The target is the host attachment protein from Oxalobacteraceae; the sequence shown may be only one domain of it. The binder is a nanobody, and both chains are numbered sequentially from their first residue.

Target sequence: MAATWIVSANASRARFFSQSNLTDPLEEFEDMVNDAARLSTSEVETDRMGPTSAGKSIHNVGGATPNKTFEPKQMPDKRAAEFFARDIAEYLLRAHREGRFQQLSLVVSPQFLGALRKFLDPSLQDAVKLELNKDYTHFSPEELRQHIQMH

Starting nanobody: QVQLQESGGGLVQPGGSLRLSCAASGDISSFYRTGWYRQAPGHQRELVAVKYSSGKEEYTESVKGRFTISRDNARKMVYLQMNSLKPEDTAVYYCNARIAHRIDDGTWFDNYWGQGTQVTVSS

Backbone model:
Amino acid sequence: MAATWIVSANASRARFFSQSNLTDPLEEFEDMVNDAARLSTSEVETDRMGPTSAGKSIHNVGGATPNKTFEPKQMPDKRAAEFFARDIAEYLLRAHREGRFQQLSLVVSPQFLGALRKFLDPSLQDAVKLELNKDYTHFSPEELRQHIQMH
Amino acid sequence: QVQLQESGGGLVQPGGSLRLSCAASGDISSFYRTGWYRQAPGHQRELVAVKYSSGKEEYTESVKGRFTISRDNARKMVYLQMNSLKPEDTAVYYCNARIAHRIDDGTWFDNYWGQGTQVTVSS
């Protein structure tokens, strides 16, 4: 029986589960949080900028982080997501080389899956049995198991 | 379903060359990825070289510049040209085919393996 790992992830969070047989309960053993998700732009800006932007422009700039069409094409959140994807991929590669799993299922939000694939080593890719383009990071282990089992 | 058969292994002196062949029973143009792996006694099987359907090739560091993967879709063959062989290259070499199946919410993958062919590099 091959040990199977399941990774349920989006750009902010990655939850890791193990399962010996398809019908066994999933056992969560790791929960990674993207550090950038804890350092929100507003928290950092509040410490440095004070409340002026919040008090004067909130009503018309709730969605207007100034609509600056002139900013670089890569936003800070996108770079943070790529660093997170690299960290996940490095963790998985190390674990795979240590023999901690033989099969891998990826259940990853569509927006984040591309970033994660970028960093998956070719040898790690041969262990991937299933890729689901879904953000199930909010599911209980049993809900997640049921959705994986349907495939 | 897909059967893979390797050939071309043997005994060779250091610095020598061998060409491994892998015959496939199916249409290899539909394979997501084909590759060669090797396993030395007492070691885990390791990736050597892969070629994706896109044409992208990837090699483990220790064989870069010495080994070349190629494929012939019409003859259903995958090849590994191994030059400048070293004793550290001694292993059983396995052909691998990886097929991607689209499903509604993602992709399911199947892997197929050959039986292996021995390569021995010694003086």
């Amino acid at each position: 029986m091959a040990a199977t790992w399941i990774v349920s992830a989006n750009a902010s969070r990655a939850r890791f589960f193990s399962q010996s047989n398809l019908t066994d309960p999933l056992e969560e053993f790791e929960d990674m949080v993207n550090d950038a998700a804890r350092l929100s732009t507003s928290e950092v800006e509040t410490d440095r900028m004070g409340p002026t932007s919040a008090g004067k422009s909130i009503h018309n700039v709730g969605g207007a982080t100034p609509n600056k069409t002139f900013e670089p094409k890569q936003m800070p959140d996108k770079r943070a997501a790529e660093f997170f994807a690299r960290d996940i991929a490095e963790y998985l590669l190390r674990a795979h080389r240590e023999g901690r799993f033989q099969q891998l299922s990826l259940v990853v939000s569509p927006q984040f899956l591309g970033a994660l694939r970028k960093f998956l080593d070719p040898s790690l890719q041969d262990a991937v049995k299933l890729e689901l383009n879904k953000d199930y990071t909010h599911f209980s282990p049993e809900e997640l198991r049921q959705h994986i089992q349907m495939h | 379903q897909v059967q893979l058969q390797e050939s071309g292994g043997g005994l060779v002196q250091p610095g020598g060359s061998l060409r491994l062949s892998c015959a496939a029973s199916g249409d290899i143009s539909s394979f997501y990825r084909t590759g060669w792996y090797r396993q030395a006694p007492g070691h885990q099987r390791e990736l050597v070289a892969v070629k994706y359907s896109s044409g992208k090739e990837e090699y483990t560091e220790s064989v870069k510049g010495r080994f070349t993967i190629s494929r012939d879709n019409a003859r259903k063959m995958v090849y590994l040209q191994m030059n400048s062989l070293k004793p550290e290259d001694t292993a059983v070499y396995y052909c691998n085919a990886r097929i991607a199946h689209r499903i509604d919410d993602g992709t399911w993958f199947d892997n197929y393996w050959g039986q292996g062919t021995q390569v021995t590099v010694s003086s």

Everything reported here, structures and outcomes alike, was computed by a structural model rather than measured, so treat each effect as likely but unverified.

### Candidate 1: R33K, E58V, G106T, T107W

This candidate carried R33K in CDR1, E58V in CDR2, and G106T and T107W in CDR3. It ranked far lower than the incumbent, here the starting design, which was kept. In the incumbent, binder Arg33 hydrogen-bonded to the backbone of target Pro122, and Glu58 rested against the same proline. Gly106 made only slight contact with target Glu131, Leu132 and Asn133, while the backbone of Thr107 paired with that of Glu131. With the mutations, the model found no binding arrangement it trusted, so no new contacts can be read. One likely factor is bulk: Trp is much larger than Thr, and Thr larger than Gly, in a loop lying close to the target.

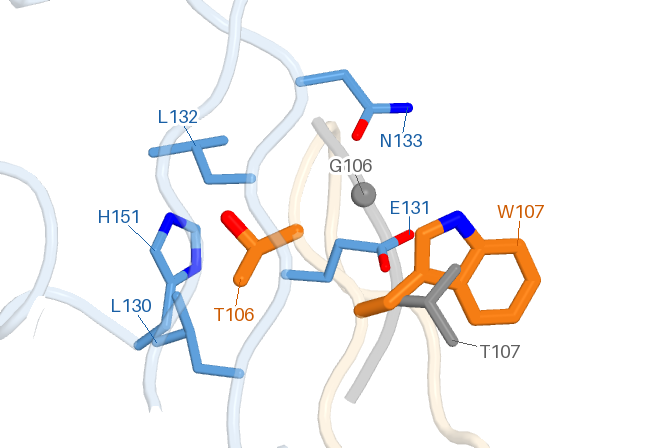
Close-up of G106T and T107W near target Leu130, Glu131, Leu132, Asn133 and His151, with the old side chains in gray, the new ones in orange and the target's residues in blue. Throughout, dashed lines are the polar contacts of just the one model drawn; the text follows the consensus of the predictions, so the two can differ.

### Candidate 2: R98K, T107H, W108Y

Three CDR3 mutations were made together: R98K, T107H and W108Y. The combination was predicted to diminish binding strongly, and the incumbent stayed. Before the change, the Arg98 side chain hydrogen-bonded to the backbone of target Gln125, Asp126 and Val128, and Trp108 lay against target Lys129 and Leu130. Afterwards the predicted complex was too uncertain to interpret. Lys keeps the positive charge of Arg but has fewer hydrogen-bonding groups, so it probably could not replace all three bonds. The other two mutations may also have contributed.

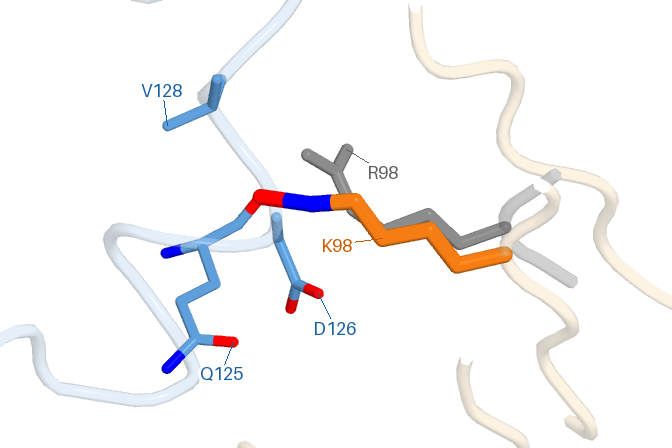
Close-up of R98K near target Gln125, Asp126 and Val128.

### Candidate 3: Y52K, I103V, G106E, W108Y

Here Y52K in CDR2 was joined by I103V, G106E and W108Y in CDR3. Again the candidate ranked far lower, and nothing was carried forward. In the incumbent, Tyr52 hydrogen-bonded to target Gln125, Ile103 sat against target His151, and Trp108 covered Lys129 and Leu130. No trustworthy placement emerged for the mutant. G106E may have hurt most obviously by size, since it put a long, charged side chain where Gly had none, but the four mutations cannot be separated.

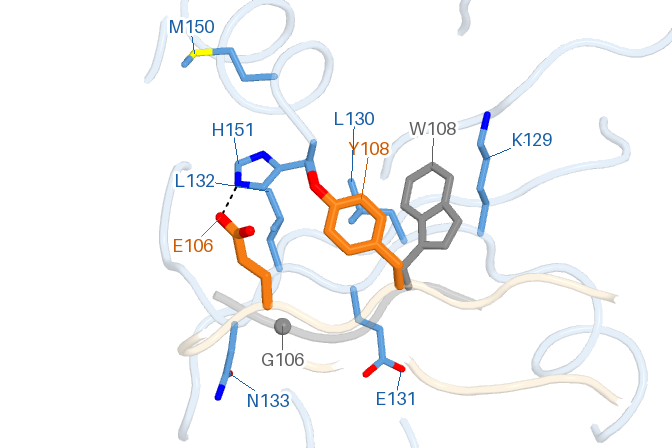
Close-up of W108Y and G106E near target Lys129, Leu130, Glu131, Leu132, Asn133, Met150 and His151.

### Candidate 4: Y52D, E58D, I103V

This candidate combined Y52D and E58D in CDR2 with I103V in CDR3. It ranked lower than the incumbent, a plain drop rather than a large one, and was set aside. The model placed the nanobody differently on the target. Asp58 left Pro122 and instead met target Asn21 and Thr23, hydrogen-bonding to both the backbone and the side chain of Thr23. Asp52 and Val103 had no lasting contact, so the earlier links to Gln125 and His151 were gone. Asp is shorter than Tyr and has no ring, which may have weakened the hold on the original site.

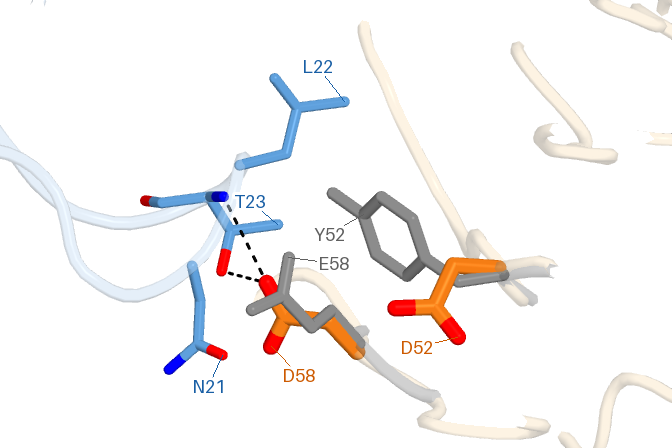
Close-up of E58D and Y52D near target Asn21, Leu22 and Thr23, with the old binder laid onto the new pose.

### Candidate 5: E58W, D105N, W108F, F109R

E58W in CDR2 was tried with D105N, W108F and F109R in CDR3. The incumbent held its place, as this candidate ranked far below it. Phe109 had been central to the loop: its ring lay against target Val128, Lys129 and Glu131, and its backbone paired with that of Lys129. Asp105 had paired through its backbone with Asn133 and leaned on Lys134. None of this could be traced in the mutant, whose pose was unreliable. F109R probably mattered, because it replaced a greasy ring with a positive charge beside the positive Lys129.

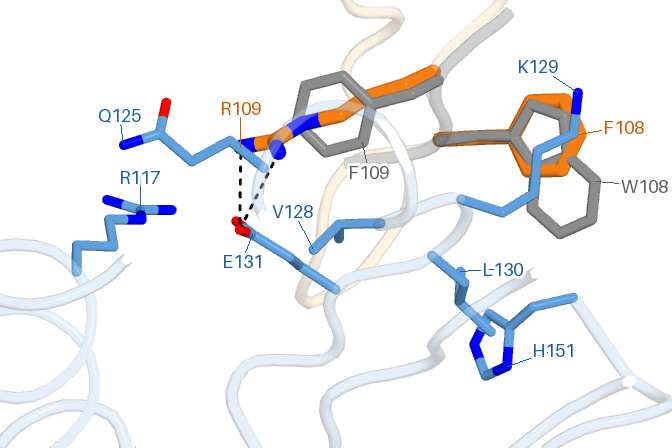
Close-up of F109R and W108F near target Arg117, Gln125, Val128, Lys129, Leu130, Glu131 and His151.

### Candidate 6: R98K, D105Q, G106A, F109V

All four mutations, R98K, D105Q, G106A and F109V, fell in CDR3. Together they were predicted to diminish binding by a large margin, so the incumbent remained. The residues replaced included Arg98, with its bonds to the backbone of Gln125, Asp126 and Val128, and Phe109, with its broad contact around Lys129. The model again gave no dependable complex. D105Q also removed a negative charge next to target Lys134, a plausible cost, though the contacts cannot show how the loss was shared among the four.

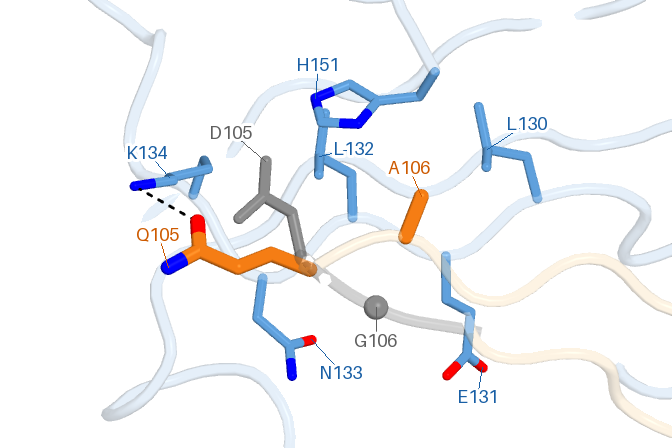
Close-up of D105Q and G106A near target Leu130, Glu131, Leu132, Asn133, Lys134 and His151.

### Candidate 7: S53N, E58Y, G106S

S53N and E58Y in CDR2 were paired with G106S in CDR3. This candidate ranked higher and became the new incumbent, carrying all three mutations forward. Residue 53 touched nothing on the target before or after. Tyr58 kept the contact with Pro122 that Glu58 had made, and Ser106 made slight contact with Leu130, Glu131, Leu132 and His151. Elsewhere, Arg33 gained a hydrogen bond to Gln125, Tyr52 settled against Gln125, and Trp108 took over from Ile103 against His151. An aromatic ring generally suits proline better than a charged Glu does, so E58Y may have helped, but no mutation was tested alone.

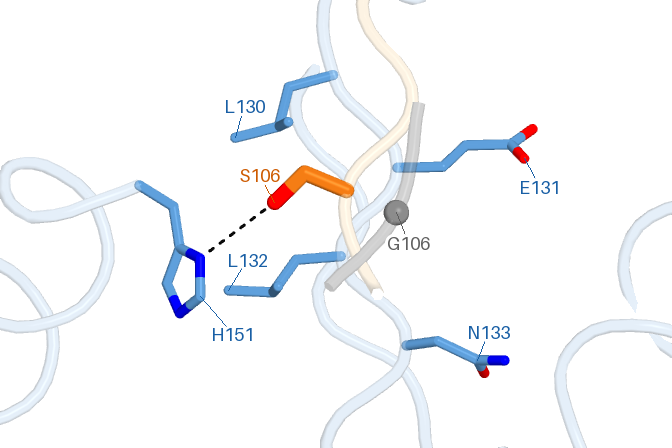
Close-up of G106S near target Leu130, Glu131, Leu132, Asn133 and His151.

### Candidate 8: S106I, W108R, D110T

Three further CDR3 mutations, S106I, W108R and D110T, were placed on the new incumbent. The result ranked far lower, and the incumbent was kept. Trp108 had been lying against target Lys129, Leu130 and His151 and hydrogen-bonding to the backbone of His151, while Asp110 formed a salt bridge with Lys129. The mutant's pose was not reliable enough to show what replaced them. Charge offers a likely reason: W108R added a positive group near Lys129 just as D110T removed the negative one.

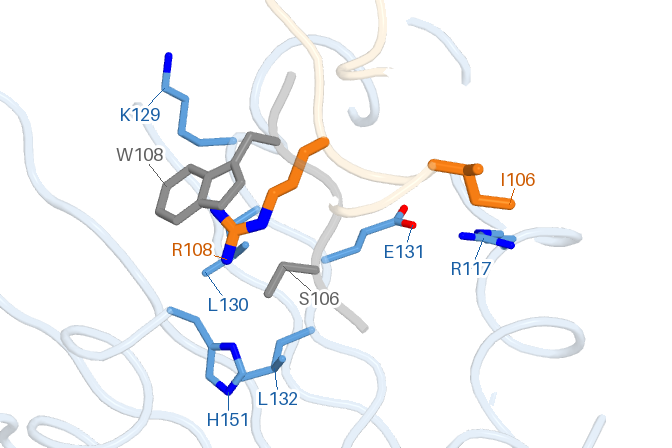
Close-up of W108R and S106I near target Arg117, Lys129, Leu130, Glu131, Leu132 and His151, with the variant laid onto the earlier design's pose.

### Candidate 9: I28L, R33K, R102T, W108L

I28L and R33K in CDR1 were combined with R102T and W108L in CDR3. Binding was predicted to diminish greatly, and the incumbent survived. This time the contacts could be read. Lys33 kept the hydrogen bonds to the backbone of Pro122 and to Gln125, and even added a salt bridge with target Asp126. Leu108 kept only Leu130, losing Lys129 and His151, and Tyr52 no longer rested against Gln125. Residues 28 and 102 touched nothing in either design. These modest losses do not explain so large a drop.

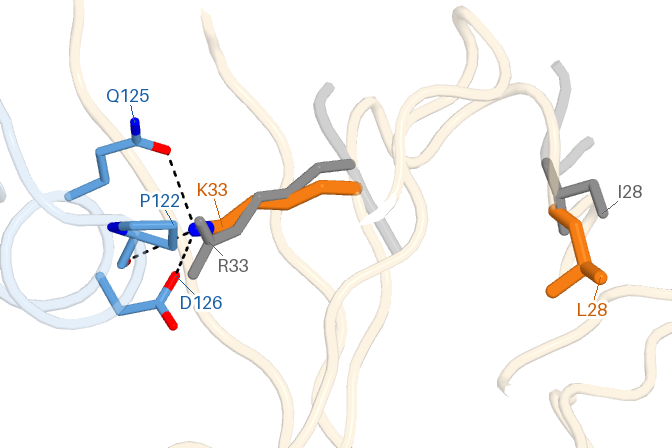
Close-up of R33K and I28L near target Pro122, Gln125 and Asp126.

### Candidate 10: Y52N, R98K, T107I, D110L

Y52N in CDR2 accompanied R98K, T107I and D110L in CDR3. The candidate ranked far below the incumbent and was dropped. In the incumbent, Tyr52 both hydrogen-bonded to and lay against Gln125, Arg98 gripped the backbone of Gln125, Asp126 and Val128, and Asp110 paired with Lys129. The model could not place the mutant with any certainty. D110L put an uncharged, greasy side chain opposite a positive one, which probably did not help, but any of the four could have been responsible.

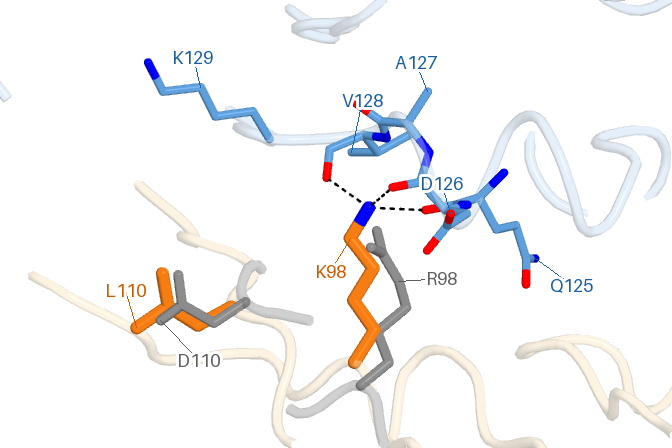
Close-up of R98K and D110L near target Gln125, Asp126, Ala127, Val128 and Lys129.

### Candidate 11: Y32F, R33Q, T107Y

Y32F and R33Q in CDR1 were tried with T107Y in CDR3. Once more the ranking fell far, leaving the incumbent in place. Tyr32 had only brushed Gln125, while Arg33 hydrogen-bonded to Gln125 and to the backbone of Pro122. Thr107 was held by backbone pairing with Glu131, which does not depend directly on its side chain. No credible complex was predicted for the mutant. Tyr is far bulkier than Thr, so T107Y may have disturbed that pairing.

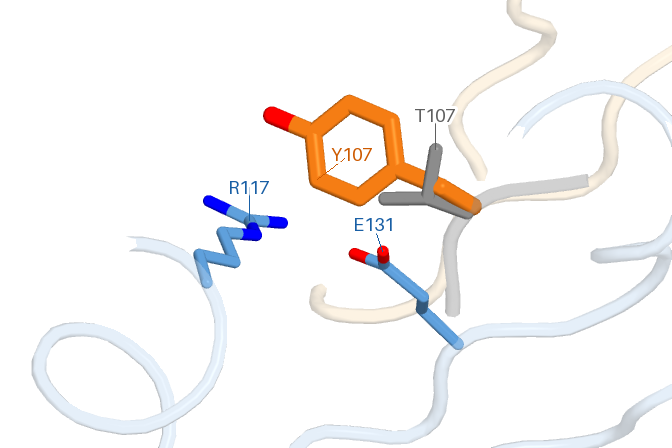
Close-up of T107Y near target Arg117 and Glu131.

### Candidate 12: R33F, F109R

Only two mutations were made: R33F in CDR1 and F109R in CDR3. They were predicted to diminish binding severely, and the incumbent stayed. R33F removed a side chain that hydrogen-bonded to Gln125 and to the backbone of Pro122. F109R removed the ring resting against Val128, Lys129 and Glu131. What took their place is unknown, because the predicted pose was not credible. The positive charge brought close to Lys129 by F109R is a reasonable suspect, though R33F was not tested separately.

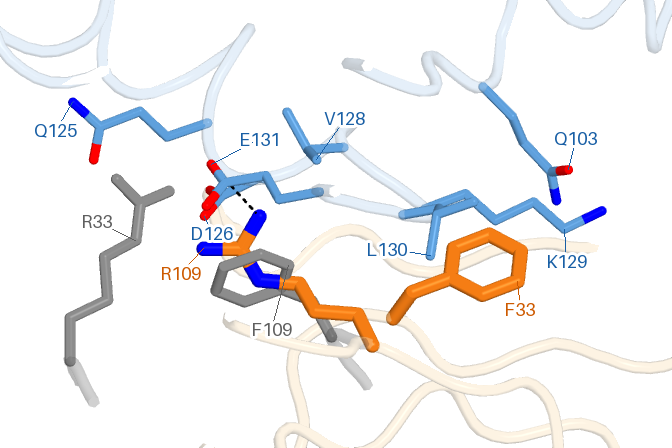
Close-up of F109R and R33F near target Gln103, Gln125, Asp126, Val128, Lys129, Leu130 and Glu131.

### Candidate 13: R33N, E57A, T107I, W108I

R33N in CDR1 and E57A in CDR2 joined T107I and W108I in CDR3. This set ranked higher, and all four mutations passed into the new incumbent. Contacts were lost at two of the mutated positions: Asn33 only grazed Gln125, and Ile108 made slight contact with Lys129, Leu130 and His151. Ile107 kept the backbone pairing with Glu131, and residue 57 touched nothing before or after. Tyr37 and Arg98 each lost a hydrogen bond to Asp126, and Tyr52 moved off Gln125. In return, framework Arg45 formed a salt bridge with Asp126, Asn111 came to rest against Asp126, and Ser106 against Leu132. The new pairing of opposite charges may have helped, but the contacts do not settle why the exchange was favorable.

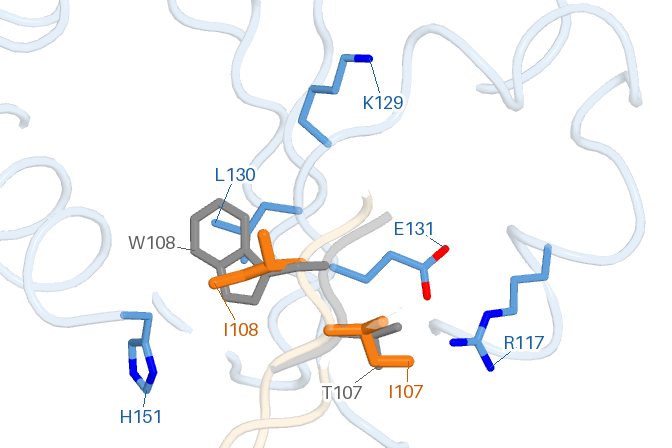
Close-up of W108I and T107I near target Arg117, Lys129, Leu130, Glu131 and His151.

### Candidate 14: R98K, I107T, N111D

Three CDR3 mutations followed: R98K, I107T and N111D. The candidate ranked far lower, so the incumbent was retained. Arg98 had been hydrogen-bonding to the backbone of Gln125 and Val128, and Asn111 to the backbone of Asp126 while also lying against that residue. The mutant's predicted placement was too doubtful to compare. N111D set a negative charge beside the negative Asp126, so repulsion is a likely contributor.

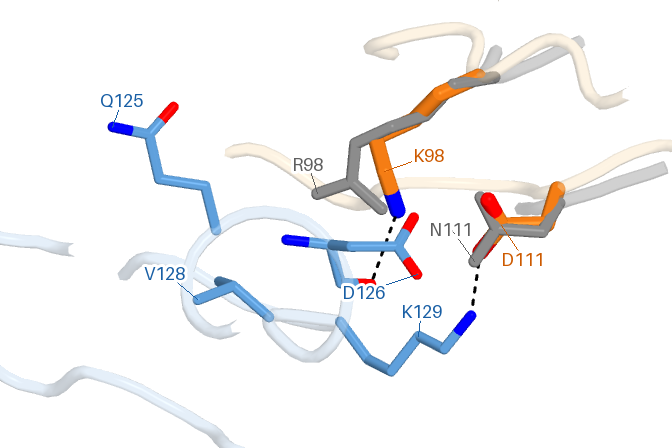
Close-up of R98K and N111D near target Gln125, Asp126, Val128 and Lys129.

### Candidate 15: R98P, S106T, I107V, N111M

R98P, S106T, I107V and N111M all altered CDR3. Binding was predicted to diminish by a large amount, and the incumbent was unchanged. Two side chains that hydrogen-bonded to the target's backbone were replaced: Arg98, reaching Gln125 and Val128, and Asn111, reaching Asp126. The model offered no pose worth interpreting. Pro and Met side chains are nonpolar and cannot make up for those bonds, a probable reason for the fall, although S106T and I107V changed at the same time.

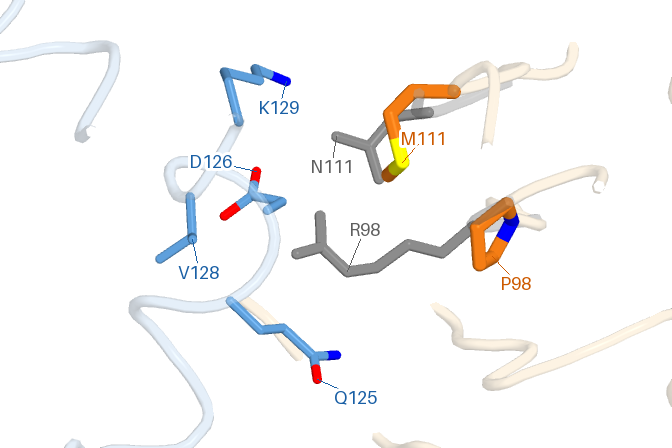
Close-up of N111M and R98P near target Gln125, Asp126, Val128 and Lys129, with the variant laid onto the earlier design's pose.

### Candidate 16: Y58K, D105S, S106T, F109L

Y58K in CDR2 came with D105S, S106T and F109L in CDR3. It ranked far below the incumbent, which remained the design to beat. Tyr58 had covered Pro122, and Phe109 had spanned Val128, Lys129 and Glu131. Asp105 had formed a salt bridge with Lys134 in addition to its backbone pairing with Asn133. No firm arrangement was predicted after the change. Ser carries no charge, so D105S would have given up the salt bridge, but its share of the loss is unknown.

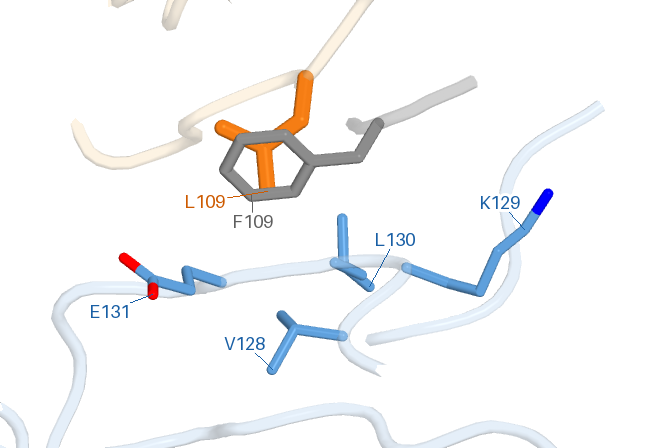
Close-up of F109L near target Val128, Lys129, Leu130 and Glu131.

### Candidate 17: I108Y, N111E

This candidate held two CDR3 mutations, I108Y and N111E. It ranked far lower, and the incumbent was kept. Ile108 had made only slight contact with Lys129, Leu130 and His151, whereas Asn111 had hydrogen-bonded to the backbone of Asp126 and rested against it. The mutant could not be placed reliably. As a negative side chain next to Asp126, Glu111 was probably unwelcome, though the larger Tyr108 may have played a part.

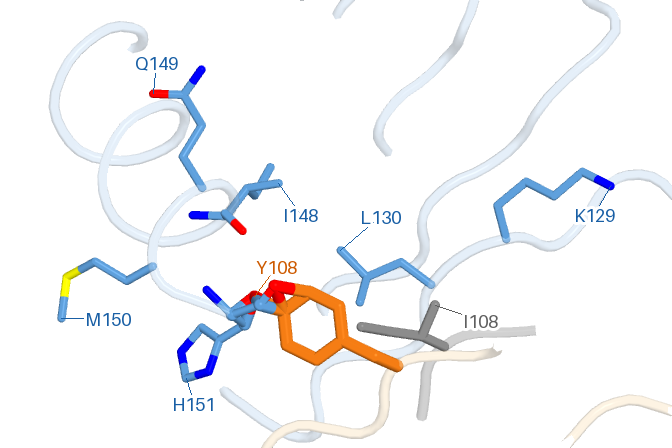
Close-up of I108Y near target Lys129, Leu130, Ile148, Gln149, Met150 and His151.

### Candidate 18: S54D, S106G

S54D in CDR2 was combined with S106G in CDR3, which restored the glycine of the starting design. The pair ranked higher than the incumbent, and both mutations were adopted. Residue 54 touched nothing before or after, so its part is unexplained. Ser106 had rested against Leu132 and His151; Gly106 only skimmed Glu131, Leu132 and Asn133. Meanwhile Ile103 regained its contact with His151. The smaller glycine may have made room for that.

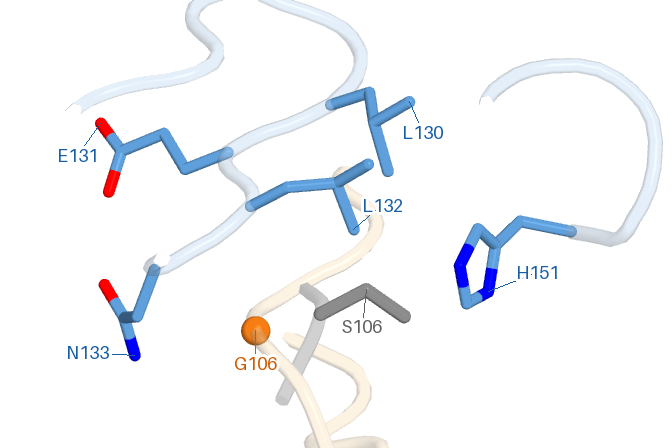
Close-up of S106G near target Leu130, Glu131, Leu132, Asn133 and His151.

### The best design

Candidate 18 was the best design overall, and it ranked far higher than the starting nanobody. It differs from the start by R33N, S53N, S54D, E57A, E58Y, T107I and W108I.

Final nanobody: QVQLQESGGGLVQPGGSLRLSCAASGDISSFYNTGWYRQAPGHQRELVAVKYNDGKAYYTESVKGRFTISRDNARKMVYLQMNSLKPEDTAVYYCNARIAHRIDDGIIFDNYWGQGTQVTVSS

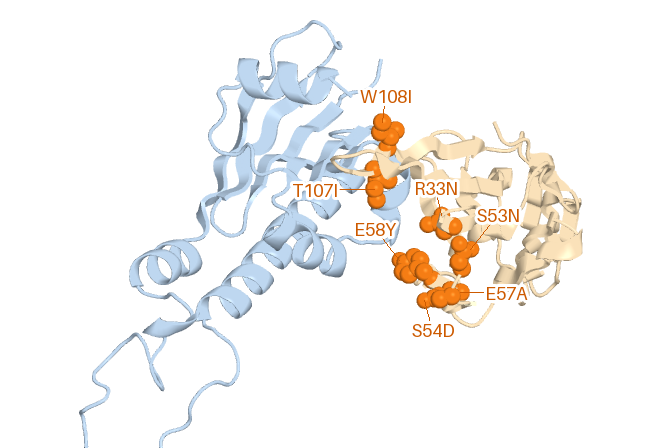
The whole final complex, with the target in pale blue, the binder in pale orange and the side chains that differ from the start as orange spheres.

### What this target wants from a binder

The predictions favor a CDR3 that pairs with the target strand around Lys129 to Asn133, supported by CDR2 and the framework at Pro122 and Ser123. Every candidate carried at least two mutations, so these lessons are tendencies, not isolated effects.

Position 98 favors Arg, which hydrogen-bonds to the target's backbone at Gln125 and Val128; Lys failed in four combinations and Pro in one. Position 109 favors Phe against Val128, Lys129 and Glu131, since Arg, Val and Leu all appeared only in losing candidates. Position 105 favors Asp, whose negative charge suits Lys134. Position 111 favors Asn, polar but uncharged beside Asp126; Asp, Glu and Met all came with large losses.

At position 58, Tyr against Pro122 is favored. Position 107 seems to accept Ile while keeping its backbone pairing with Glu131, though Ile also appeared in one losing set. Position 106 favors something small, Gly or Ser. Positions 33 and 108 are harder to read: Asn33 and Ile108 arrived in a winning set despite making fewer contacts than the residues they replaced.

What the predictions advise against is positive charge near Lys129, extra negative charge near Asp126, and bulk at position 106. They also caution against judging a mutation by contact count alone, as Candidates 9 and 13 both showed.